Nanobody design against Aquimarina mono-oxygenase ydhR

Target, mono-oxygenase ydhR from Aquimarina: MQGERTIVHLKFQSTLTELELKKIVENRKEKVREIKGLFSFYCHYNDETKTLGATYIFENIDLARAYIGNFMINGLGPKYGIIPMTLKIDMAQIKKEFQF

Starting nanobody binder, numbered sequentially along the chain: QVQLQESGGGLVQAGGSLRLSCAASGSTSNTLAFGWYRQAPGKEREFVAGIFISGSTIYADSVKGRFTISRDNDTVYLQMNSLKPEDTAVYYCAALAVTSGSLTANYKYWGQGTQVTVSS

Folding the sequences together gives this model.
Amino acid sequence: MQGERTIVHLKFQSTLTELELKKIVENRKEKVREIKGLFSFYCHYNDETKTLGATYIFENIDLARAYIGNFMINGLGPKYGIIPMTLKIDMAQIKKEFQF
Amino acid sequence: QVQLQESGGGLVQAGGSLRLSCAASGSTSNTLAFGWYRQAPGKEREFVAGIFISGSTIYADSVKGRFTISRDNDTVYLQMNSLKPEDTAVYYCAALAVTSGSLTANYKYWGQGTQVTVSS
Repeated sequence: MQGERTIVHLKFQSTLTELELKKIVENRKEKVREIKGLFSFYCHYNDETKTLGATYIFENIDLARAYIGNFMINGLGPKYGIIPMTLKIDMAQIKKEFQF
Repeated sequence: QVQLQESGGGLVQAGGSLRLSCAASGSTSNTLAFGWYRQAPGKEREFVAGIFISGSTIYADSVKGRFTISRDNDTVYLQMNSLKPEDTAVYYCAALAVTSGSLTANYKYWGQGTQVTVSS
């Protein structure tokens, strides 16, 4: 039981098109690989709500907080065209995992 | 807790200018971004401009080149130039904040709005 692994969900709406956002994400592939303590990264898009998101699995909550804090402070939000009032951040520790 | 108070709205002729102000008070240290939104009668509220704590700005296409958002400490401004009748709306200041220890809750604060009326 590894109760300290941490999942982070980011969701937002953007002033950018889906195609523009795909390009930005592709250009960041190597930077995402360098994020300390990151096990998994998922980009997602809900076409009905025009909502983008990312899901991260981090080694622990401290590394997740450091990344999200840096994301907020260093202005990564404007690079994705994030509309400020639409941004949601959820963070939770993984308490149970089933593998199939 | 953040409180937002808009001012500077009014009646102006097309082609004119207005400067809106938004005073933020309360627990503002965890604020990540401020924004201006507007709502015309019979329409949904729409994004106008945003400014992140980093100083970076973002604009709706309909106002690019005419409006400028800026920030001085806990006061946010919207300079509106080359105003058109289509800009007539109630303008709302908004703020996005998080708790410093959690980052799992996003607090969204809205002002009460200020009326901008652009006559032709």

All structures and binding effects were computed, and none was tested by experiment.

1. The starting binder served as the first template and received three changes: leucine 96 to glycine, alanine 105 to methionine and asparagine 106 to tryptophan. Predicted binding was far weaker. The candidate could not be placed reliably on the target. Glycine removed the CDR3 side chain that had rested against target Pro84 and Leu87, a plausible cost, although no change was isolated.

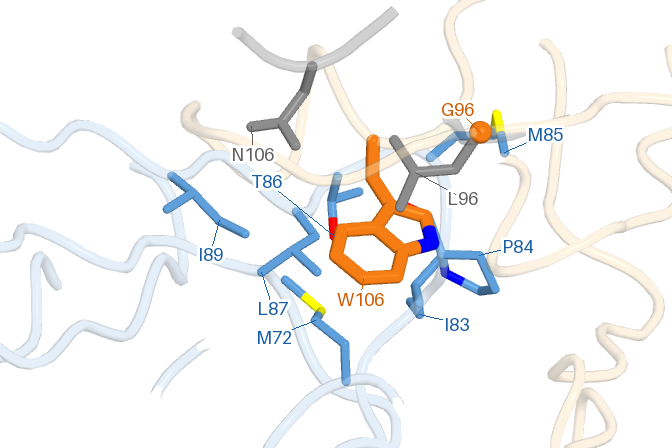
Leucine 96 to glycine and asparagine 106 to tryptophan, overlaid on the template's pose near target Pro84, Leu87 and Ile89, with old side chains gray, new ones orange and target residues blue. The close-ups each come from a single predicted structure, whose polar contacts are dashed; the discussion ignores those that don't recur across predictions.

2. Changing binder alanine 94 to leucine lowered predicted affinity. Ala94 had sat against target Met85, and the candidate found no dependable binding position, suggesting too little room there for leucine.

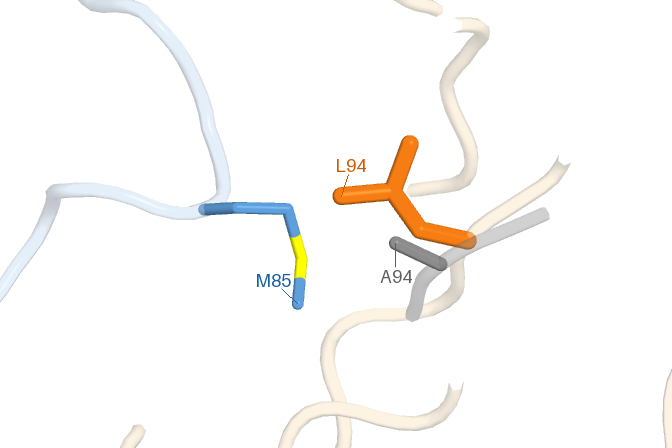
Alanine 94 to leucine, beside target Met85.

3. With binder phenylalanine 52 changed to tryptophan, computed binding went up. This CDR2 residue kept its contacts with target Gly77, Pro78, Ile82 and Pro84 and also reached Leu87. The larger ring probably covered this nonpolar patch more fully. The candidate became the template.

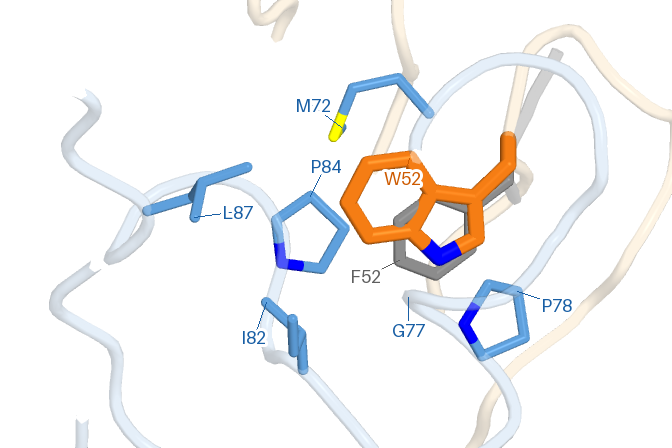
Phenylalanine 52 to tryptophan, among target Gly77, Pro78, Ile82, Pro84 and Leu87.

4. Binder phenylalanine 34 to tyrosine, in CDR1, left predicted affinity about level. Neither ring touched the target consistently, so the added hydroxyl had no evident partner there. Contacts elsewhere were both gained and lost, and the template kept Phe34.

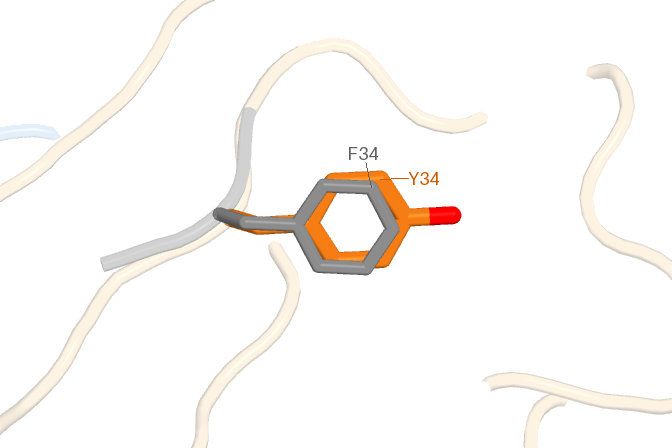
Phenylalanine 34 to tyrosine, with no target residue near enough to draw.

5. The binder took glycine 35 to alanine, leucine 96 to asparagine and lysine 108 to glutamine, and predicted binding was stronger. The new methyl of Ala35 met target Met85. Binder Asn96 traded leucine's nonpolar contacts for hydrogen bonds to the backbone of target Pro84 and Leu87, and also lay against Met85. Binder Gln108 preserved lysine's contacts, while Tyr37 lost its hydrogen bond to target Met85. The contributions could not be separated, and all three changes entered the template.

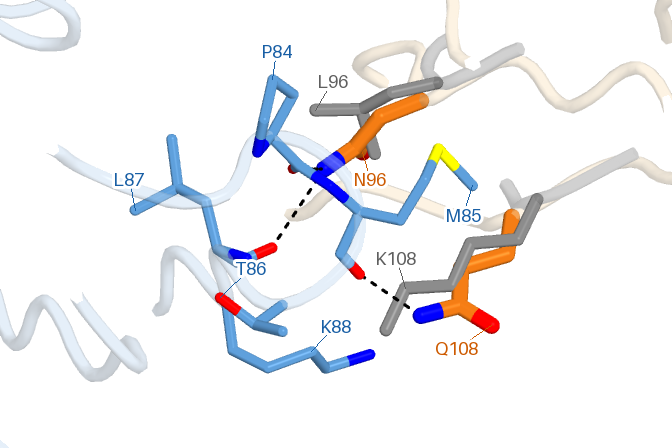
Leucine 96 to asparagine and lysine 108 to glutamine, along target Pro84 through Lys88.

6. After binder serine 56 was changed to asparagine, the candidate ranked about the same. Either small polar side chain leaned on target Pro78 from CDR2, and the amide added no contact. Ser56 stayed.

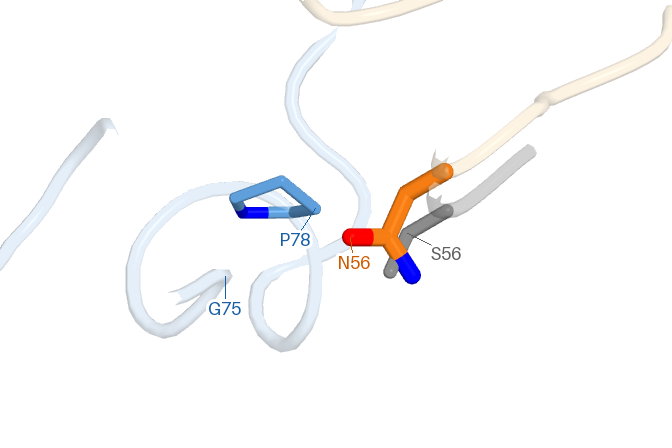
Serine 56 to asparagine, near target Gly75 and Pro78.

7. Leucine 103 to methionine, alanine 105 to valine and glutamine 108 to asparagine, all in the binder's CDR3, raised predicted affinity. Leucine had touched only Arg65 on the target helix, whereas flexible methionine also reached Ile68 and Met72. Binder Val105, a residue suited to extended strands, lay against target Ile89 and formed a backbone-to-backbone hydrogen bond with it. Binder Asn108 kept the hold on target Met85. Together, the gains apparently outweighed lost hydrogen bonds to target Leu87, and this candidate became the template.

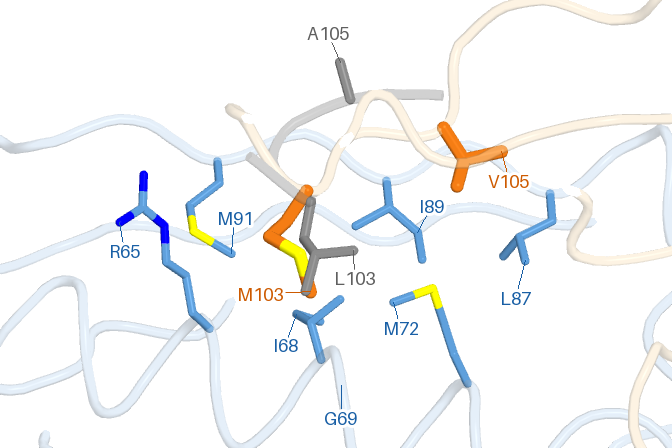
Leucine 103 to methionine and alanine 105 to valine, with target Arg65, Ile68, Met72 and Ile89.

8. Binder leucine 32 to tyrosine, serine 56 to alanine and alanine 95 to glycine together ranked worse. Each position kept its partner, so local contacts did not explain the drop. Elsewhere, despite some gains, binder Trp52 lost target Leu87, and the hydrogen bonds to target Arg65 and Ile89 disappeared, suggesting an indirect effect on the loops.

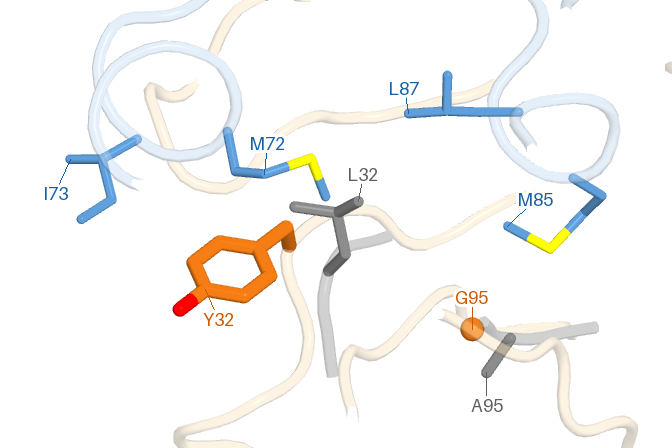
Leucine 32 to tyrosine and alanine 95 to glycine, near target Met72 and Met85.

9. The binder changes were tryptophan 52 to serine, alanine 94 to leucine and valine 105 to threonine. Computed binding went down sharply, and no trustworthy complex emerged. Serine presumably could not cover the nonpolar target patch beneath the tryptophan, and leucine at 94 had already been unfavorable alone. The threonine's effect was unresolved.

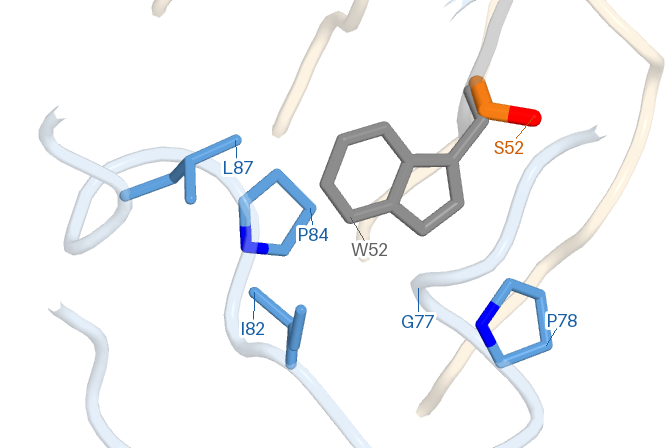
Tryptophan 52 to serine, overlaid on the template's pose near target Gly77, Ile82, Pro84 and Leu87.

10. With alanine 33 to glycine, glycine 101 to arginine and serine 102 to glycine, the binder was less likely to bind, by the model. Gly33 lacked the methyl that had met target Pro84. Binder Arg101 lost the backbone hydrogen bond to target Arg65, and binder Val98 and Met103 lost contacts along the same helix. New contacts with target Lys88 and Ile89 apparently did not compensate.

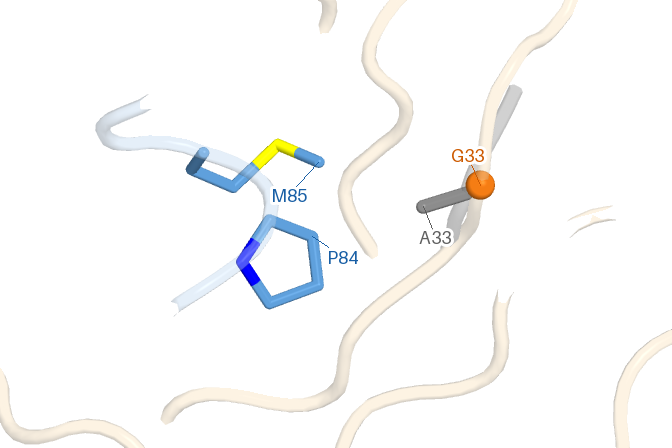
Alanine 33 to glycine, beside target Pro84 and Met85.

11. Binder phenylalanine 34 to tyrosine, serine 56 to alanine and asparagine 96 to glycine gave much lower predicted affinity. Gly96 lost the hydrogen bond to target Pro84 and only grazed Met85, while binder Met103 left target Arg65. Position 96 seemed the likeliest cause, since binder Tyr34 had been neutral earlier and Ala56 still met target Pro78.

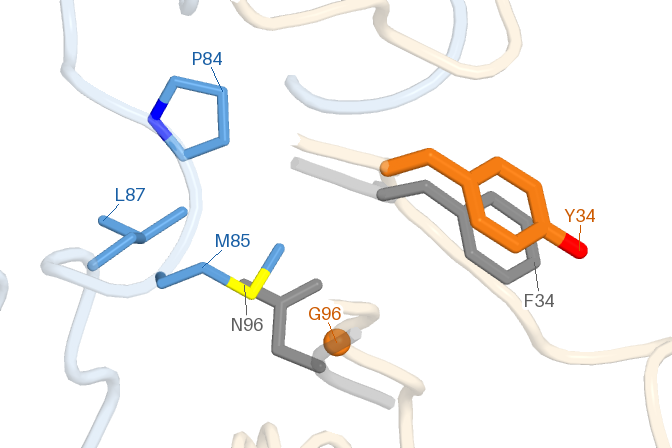
Asparagine 96 to glycine and phenylalanine 34 to tyrosine, with target Pro84, Met85 and Leu87.

12. This candidate combined binder asparagine 96 to phenylalanine, valine 105 to lysine and asparagine 108 to tyrosine. Computed binding held roughly steady. Phe96 rested on target Leu87, and binder Tyr108 hydrogen-bonded to that residue's backbone while staying against target Met85. Binder Lys105 let go of target Ile89, but binder Asn106 took it up. Gains and losses appeared to cancel, and the template was retained.

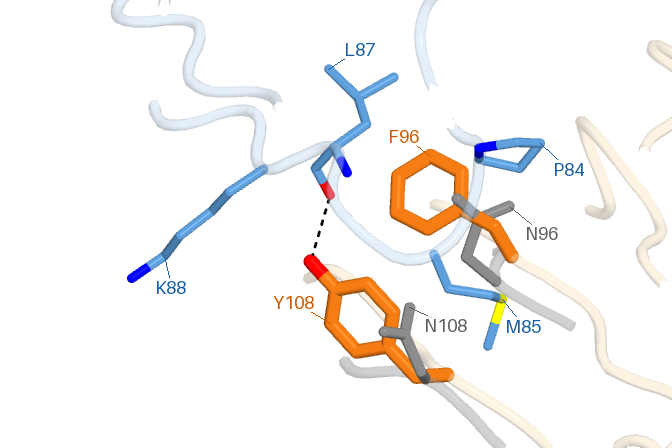
Asparagine 96 to phenylalanine and asparagine 108 to tyrosine, near target Met85 and Leu87.

13. Changing binder glycine 50 to valine, serine 102 to methionine and asparagine 106 to aspartate made predicted binding far weaker. The old residues had only brushed target Pro84, Met91 and Lys88, respectively, and the candidate's placement was too uncertain to explain the loss. Crowding at binder position 50 was one possibility, and an acid near the target lysine did not rescue the combination.

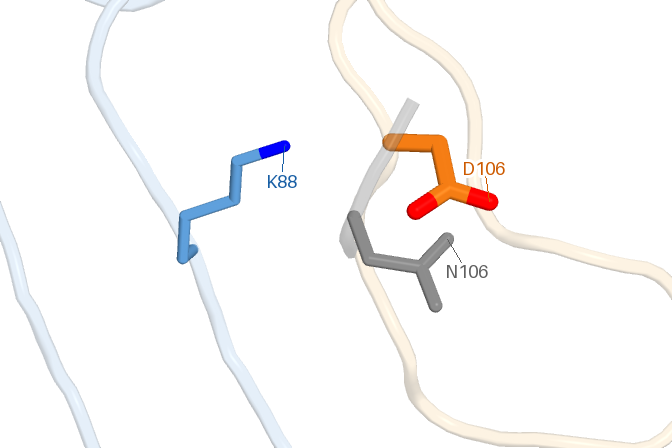
Asparagine 106 to aspartate, beside target Lys88.

14. Binder asparagine 108 to lysine, a return to the starting residue, ranked worse. Lysine kept the hydrogen bond to the backbone of target Met85 but no longer nestled against that residue, and binder Met103 lost target Arg65. Since glutamine and tyrosine had been accommodated in combinations, positive charge near target Lys88 seemed a likelier problem than size.

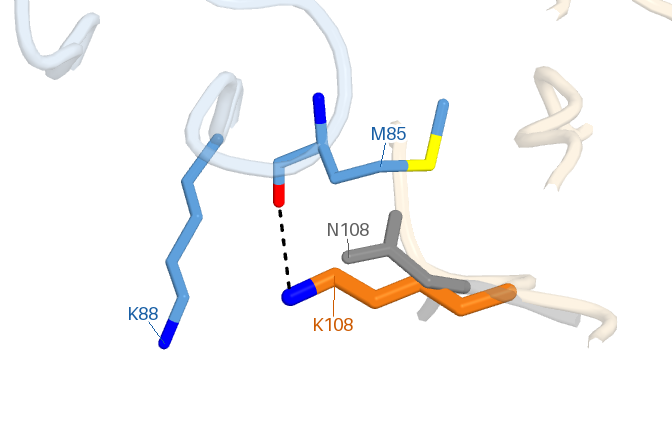
Asparagine 108 to lysine, with target Met85 and Lys88.

15. In the binder's CDR1, leucine 32 to phenylalanine, alanine 33 to leucine and alanine 35 to threonine sent computed binding steeply down. All three still touched the target, but the binder shifted. Its Trp52 lost target Pro84 and Leu87, and its Ala94 lost target Met85. The combined bulk probably displaced these neighboring contacts.

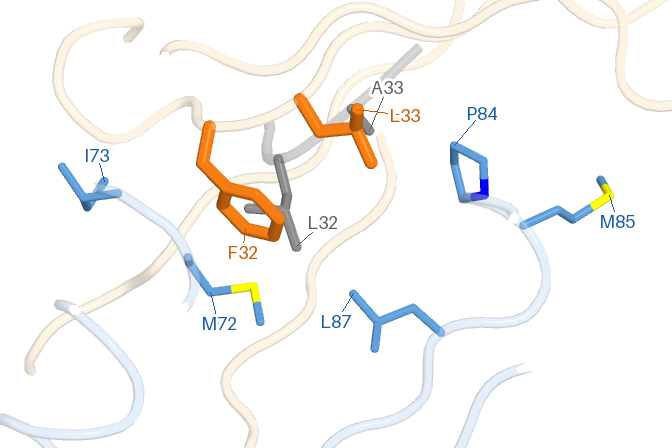
Leucine 32 to phenylalanine and alanine 33 to leucine, near target Met72, Pro84 and Met85.

16. For binder tryptophan 52 to tyrosine, valine 98 to isoleucine and glycine 101 to tyrosine, predicted affinity was lower. Tyr52 gained a hydrogen bond to the backbone of target Ile82 but missed Leu87. Binder position 98 switched from target Met72 to Ile89. Binder Tyr101 made no lasting contact, although Ser102 took over the bond to target Arg65. Hydrogen bonds to target Pro84 and Ile89 also vanished, and the new bonds apparently fell short of repaying the losses.

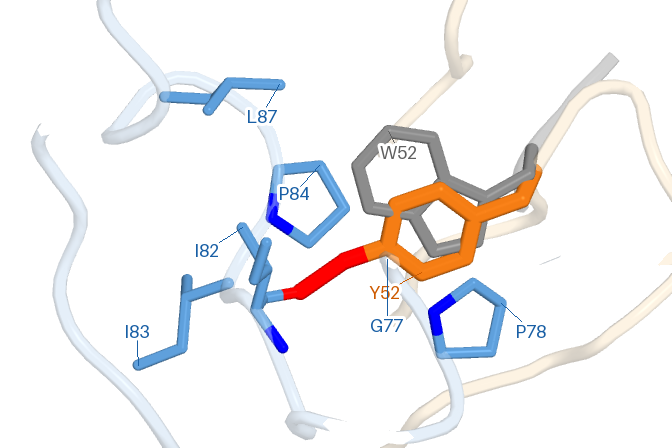
Tryptophan 52 to tyrosine, among target Gly77, Pro78, Ile82, Pro84 and Leu87.

17. On its own, binder asparagine 106 to tryptophan ranked far worse. Asparagine had scarcely reached target Lys88, whereas tryptophan lay against Leu87 and Ile89. However, binder Val98 lost target Met72, and binder Gly101 and Met103 lost target Arg65. The large ring seemed to gain strand contact by drawing CDR3 away from the helix, and it may also have hurt the first candidate.

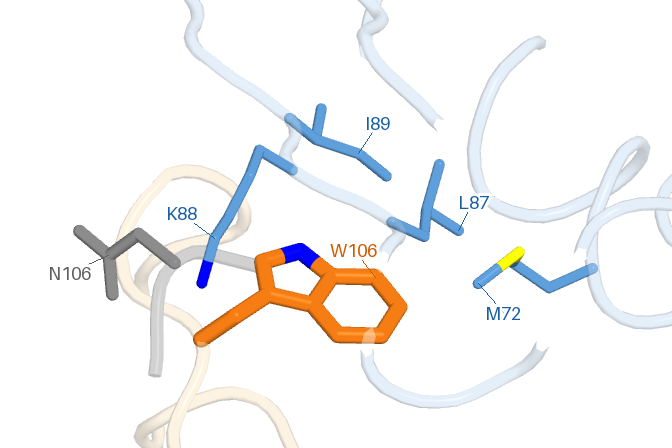
Asparagine 106 to tryptophan, with target Met72, Leu87, Lys88 and Ile89.

Candidate 7 was the best overall, differing from the starting binder by Ala35, Trp52, Asn96, Met103, Val105 and Asn108. Its predicted binding was far stronger than that of the start, with moderate confidence in the modeled interface.

Final binder: QVQLQESGGGLVQAGGSLRLSCAASGSTSNTLAFAWYRQAPGKEREFVAGIWISGSTIYADSVKGRFTISRDNDTVYLQMNSLKPEDTAVYYCAANAVTSGSMTVNYNYWGQGTQVTVSS

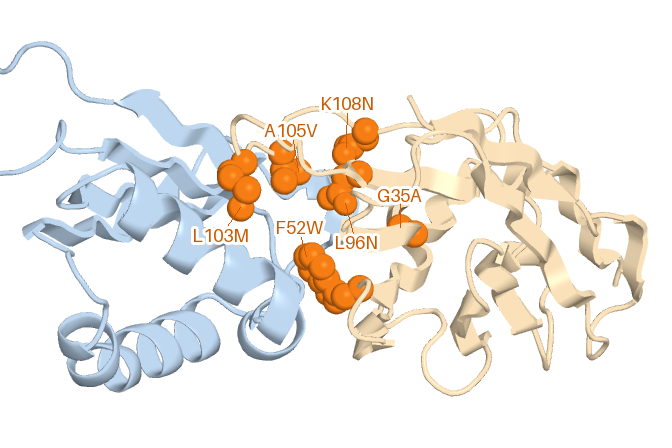
The final complex, with the target pale blue, the binder pale orange and side chains that differ from the start as orange spheres.

The predictions favored a binder that fitted closely around target Pro84 and Met85 while reaching both the Arg65 to Met72 helix and the strand at Ile89. The clearest preference was a large aromatic at binder position 52, where tryptophan gave the only gain from a single change. Around target Pro84 and Met85, the favored binder had small alanines at 33, 35 and 94, and neutral amides at 96 and 108 that bonded to the target backbone, although aromatics at these last two were tolerated in one combination. Flexible, nonpolar Met103, with Val98 and Gly101, held the binder against the helix, and its Val105 paired with the strand.

The predictions argued against leucine at binder position 94, tryptophan at 106 and lysine at 108. Less certainly, because the changes came in groups, they disfavored serine at 52, glycine at 96, large residues at 101 and added bulk across 32, 33 and 35. New strand contacts did not improve predicted binding when the hold on the helix was given up for them.